Ranking minibinder variants against Immunity protein 21

The target was Immunity protein 21 from Streptosporangiaceae.

Target sequence: MAKLIARVAGPFLVMYGSFTVMDLDGLSFSSAALAPEELYELVRQGDPWFAATENMAIVCSRQGYHHIADVALELWDGEPPADPEGQAGTAAEPMRSSSGRVRAGNSMGNGGPVLDLGEPAALWSVRAQRIKKASQAVVYFSSDEAYDDEDDDDGGYPEGLEEFRIQFWPAARPLGY

Starting binder: SKKKRLKDVKKDLLRDVKKARRMLRKQYKNAGLPESKAQEAYQGIKHILKLAYESLVGRLKKQ

All structures and binding effects described here were computed, and none was measured in an experiment.

The first mutant was K19V/I45R. On the binder's first helix, K19 rested against target M108, while I45 on the second helix only grazed target S107 and M108. Think of this pair as a predicted upgrade to binding. V19 kept the M108 contact, and R45 packed against S107 and M108 and hydrogen-bonded to the S107 backbone. Binder S55 also gained a hydrogen bond to the backbone of target Y40. The added bonds may explain the gain, though neither swap was tested alone. This mutant became the baseline, the design on which further swaps were made.

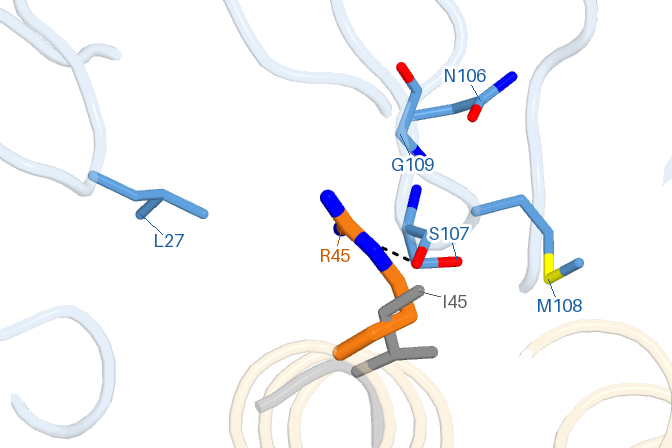
I45R near target N106, S107 and M108, with the old side chain in gray, the new one in orange and target residues in blue. Dashes in these pictures mark polar contacts in a single prediction; the discussion ignores those that don't recur across predictions.

R5L/R45H changed binder R5, which brushed target Y140 and A146, and R45, which lay against target S107 and M108. The predicted effect on binding was unfavorable, so the baseline stood. L5 reached target Y65, and H45 kept the backbone bond but stopped packing on S107. The binder also shifted, and its D12 no longer packed on Y65. Histidine may lack arginine's reach, but either swap could have been responsible.

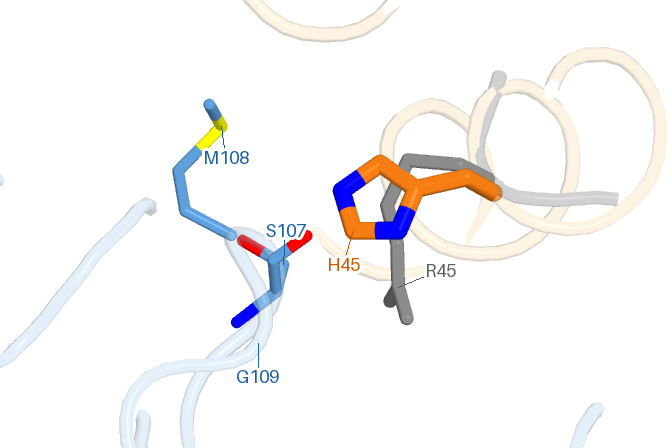
R45H near target S107, M108 and G109, with the old binder laid onto the new pose.

R5Q replaced only the arginine near target Y140 and A146. For this binder, the modelled association was favored over the baseline, and the swap was carried forward. Q5 merely skimmed target Y65, while binder D12 lost its hold on Y65 and binder L49 came off target M108. These contacts did not explain the gain.

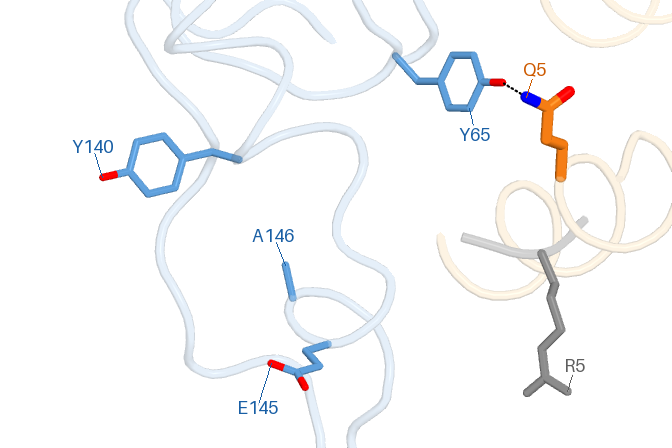
R5Q near target Y65, Y140, E145 and A146.

L51F enlarged a binder leucine that sat against target P36, E37 and Y40. In the model it neither helped nor hurt binding, and it was not kept. F51 touched E37 and Y40 but not P36, and binder H47 lost its hydrogen bond to E37. The ring apparently fitted without adding anything useful.

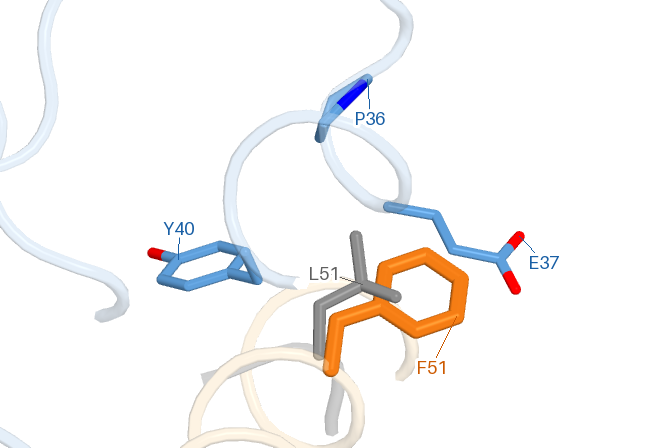
L51F near target P36, E37 and Y40.

D12M replaced a binder aspartate that by now made only a backbone hydrogen bond with target Y16. The mutant was predicted to bind more strongly and became the baseline. M12 kept that bond and packed against target Y65, H66 and Y140. A flexible, nonpolar side chain probably suited these rings better than a short, charged one that is costly to pull out of water.

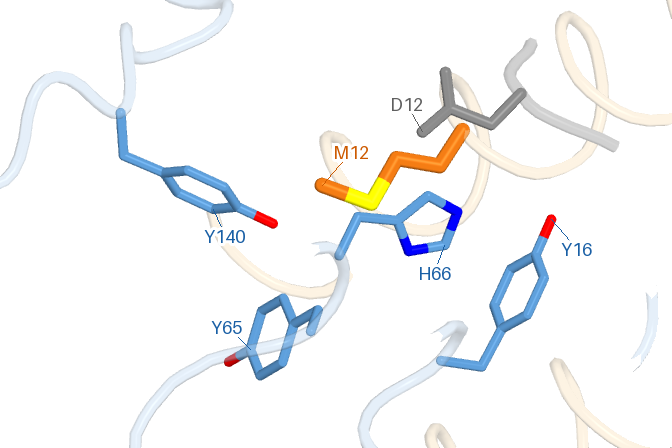
D12M near target Y16, Y65, H66 and Y140.

D8E lengthened a binder residue that had no lasting contact with the target. The model suggested no effect on recognition, so D8 stayed. E8 only grazed target Y140 and F141, probably too lightly to matter.

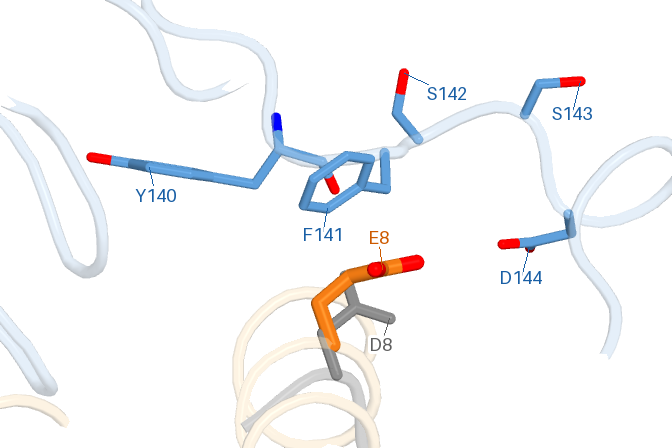
D8E beside the target stretch from Y140 to D144.

M23V/L51D changed binder M23, at the edge of target M108, and L51, which covered target P36, E37 and Y40. Think of this pair as a large downgrade to predicted binding, and one that was dropped. The model could not place the binder reliably, so there were no new contacts to read. Aspartate would put a negative charge beside E37 and remove nonpolar packing, a plausible cause, although M23V may have contributed.

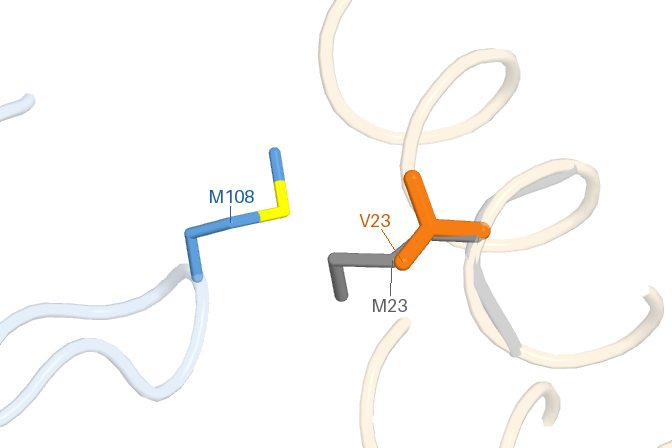
M23V near target M108, with the mutant laid onto the earlier design's pose.

R15N shortened a binder arginine that lightly touched target Y147. The computed verdict on binding was no effect, and the baseline held. N15 made no persistent contact, which suggested that the arginine had contributed little.

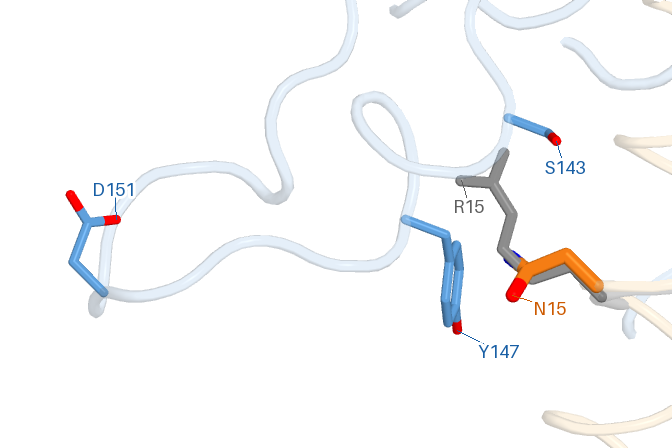
R15N near target S143, Y147 and D151.

A52L added bulk where a binder alanine met target Y16 and Y40. For this binder, the predicted association was disfavored relative to the baseline, so alanine stayed. L52 touched both tyrosines and also target S107, but binder S55 lost its hydrogen bond and packing with Y40. The larger side chain probably wedged this part of the helix away from the target.

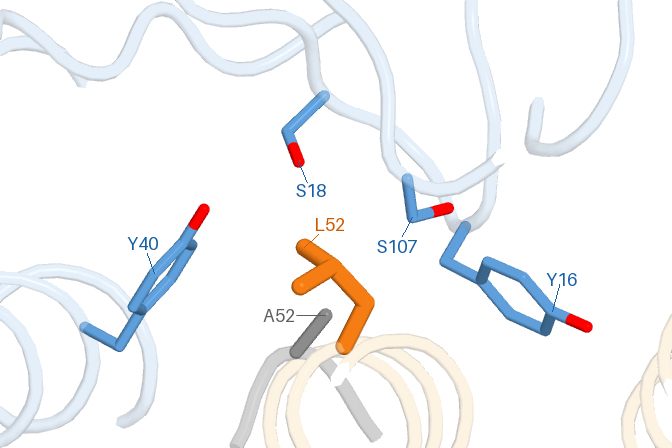
A52L near target Y16, S18, Y40 and S107.

K4E/V19K reversed the charge of binder K4, which formed a salt bridge with target D144, and restored lysine where V19 met target M108. The pair neither helped nor hurt computed binding and was set aside. E4 had no stable partner, while K19 touched target M108 and D152. Either both positions were tolerant or the effects cancelled.

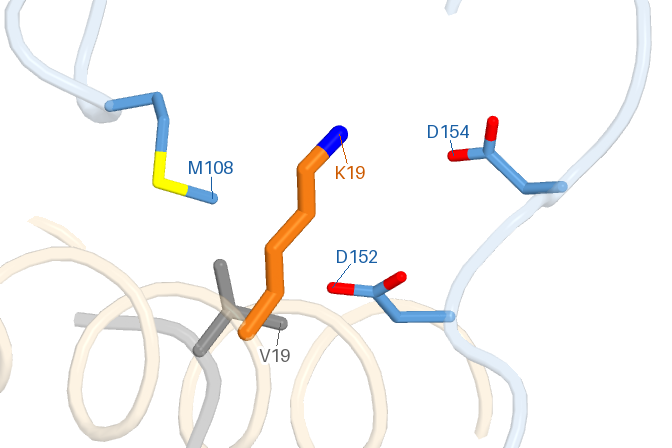
V19K near target M108, D152 and D154.

Y53Q removed a binder ring that leaned on target Y16. In the model, the mutant seemed to bind about as strongly as the baseline, which was retained. Q53 still touched Y16, and binder M12 gained packing on that residue as binder L13 lost it. The contact at position 53 apparently did not require a ring.

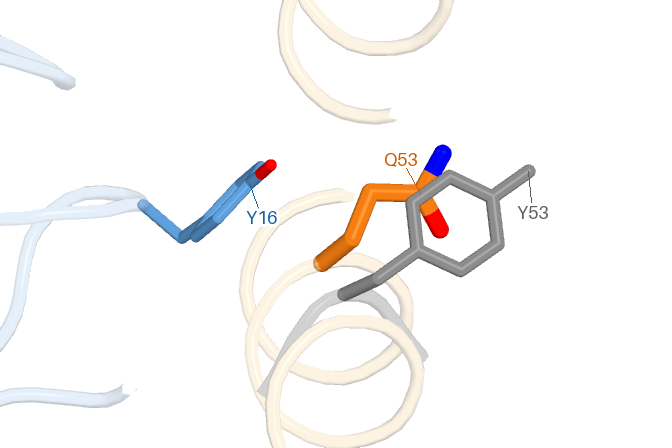
Y53Q beside target Y16.

L60I reshaped a binder leucine lying against target Y65. The model suggested that recognition was unaffected, and L60 stayed. I60 made the same contact, as might be expected of an equally large nonpolar residue.

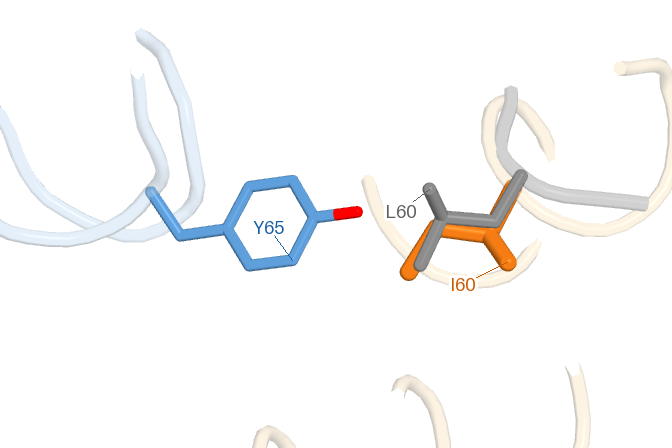
L60I beside target Y65.

L60V put a smaller residue at the same contact with target Y65. Think of it as a neutral swap for predicted binding, leaving the baseline unchanged. V60 still reached Y65, while binder M12 lost its packing there and binder K11 gained a salt bridge with target D144. Side chain size seemed to matter little over this range.

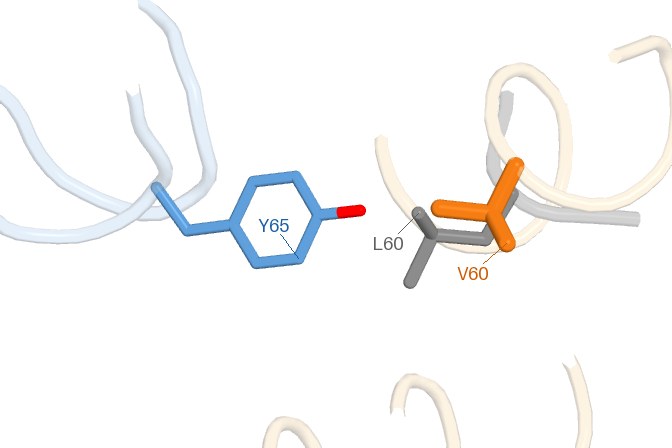
L60V beside target Y65.

K4A/Y53E changed the binder lysine paired with target D144 and the binder tyrosine resting on target Y16. The prediction for binding was no effect, and neither swap was kept. A4 made no lasting contact, while E53 still packed against Y16. This again suggested that the salt bridge and the ring were dispensable.

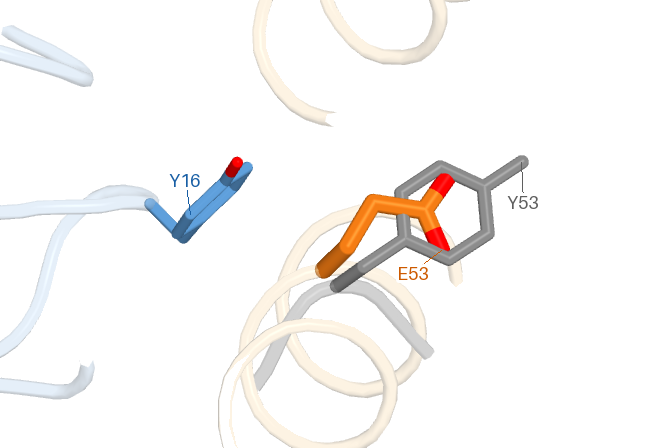
Y53E beside target Y16.

K4Y/L51K altered the same partner of target D144, along with the binder leucine on target P36, E37 and Y40. For this binder, the modelled association was less favorable, and the baseline stood. Y4 found no steady partner, and K51 touched only E37. Other mutants had given up K4 without evident cost, so lost packing at position 51 was the likelier cause, even with a charge complementary to E37.

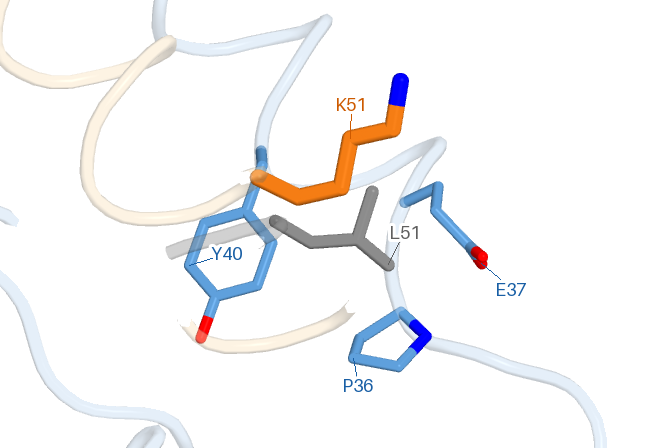
L51K near target P36, E37 and Y40.

L49V/A52T changed binder L49, which touched target S107, and A52, which sat against target Y16 and Y40. The pair badly hurt predicted binding and was discarded. Neither new residue held a contact, the binder shifted, and its L13 and D16 lost their packing on Y16, with D16 also leaving target M15. Valine and threonine both branch near the backbone and suit helices less well, and threonine may have crowded the alanine site. The two effects could not be separated.

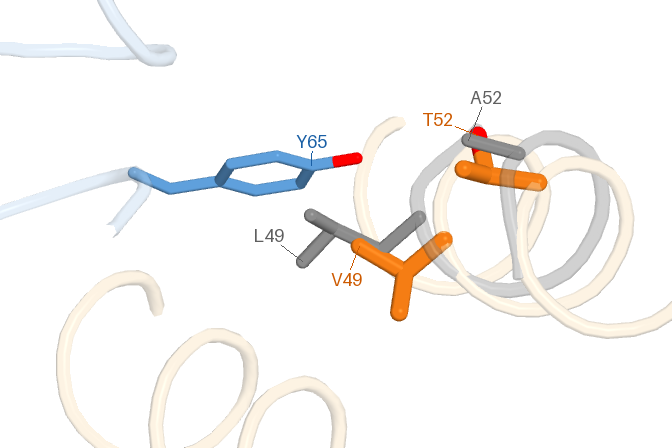
L49V/A52T with target Y65, and the old binder laid onto the new pose.

L51I exchanged the binder leucine on target P36, E37 and Y40 for its isomer. The mutant was predicted to bind about as strongly as the baseline, so leucine stayed. I51 kept the same partners, consistent with a site that needed nonpolar bulk more than an exact shape.

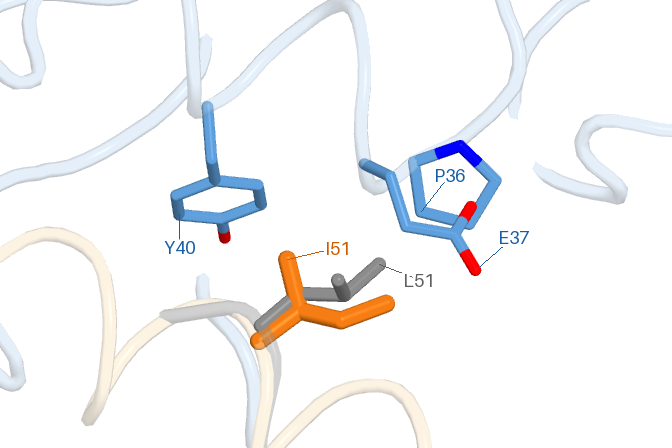
L51I near target P36, E37 and Y40.

M12D/L13Y restored aspartate where binder M12 met target Y65, H66 and Y140, and enlarged binder L13, which packed on target Y16. The model suggested that this hindered recognition, and the pair was not kept. Both positions retained their backbone bonds with Y16, and Y13 still packed there. D12 hydrogen-bonded to Y65 but lacked methionine's packing, while binder Q5 lost a hydrogen bond to Y65, binder L60 came off Y65 and binder D16 left target M15. Undoing D12M could account for the loss, so the effect of L13Y remained uncertain.

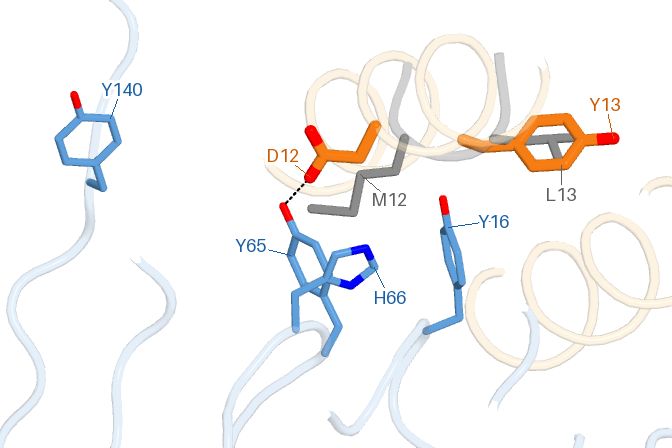
M12D/L13Y near target Y16, Y65, H66 and Y140.

The best design overall carried R5Q/D12M/K19V/I45R. Its predicted binding was far better than that of the start, and its interface was modelled with confidence.

Final binder: SKKKQLKDVKKMLLRDVKVARRMLRKQYKNAGLPESKAQEAYQGRKHILKLAYESLVGRLKKQ

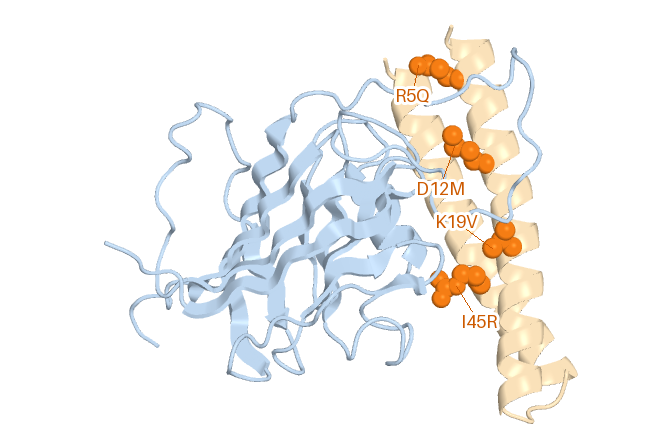
The whole final complex, with the target in pale blue, the binder in pale orange and the R5Q/D12M/K19V/I45R side chains as orange spheres.

The predictions favored a binder with methionine at position 12 against target Y65, H66 and Y140, a sizeable nonpolar residue at 51 against target P36, E37 and Y40, and a small alanine at 52 beside target Y16 and Y40. They preferred glutamine to arginine at binder position 5, for unclear reasons, although Q5 hydrogen-bonded to Y65 in the final model. Binder R45, bonded to the target's S107 backbone, was favored in company with V19. Binder V9, D16, L56 and R59 also gathered around target Y16 but were never varied.

Binder positions 8, 15, 53 and 60 tolerated the swaps tried, and position 4 appeared to as well. The predictions argued against extra bulk at 52 and, on the evidence of paired swaps only, against a charge of either sign at 51 or the combination of valine at 49 with threonine at 52.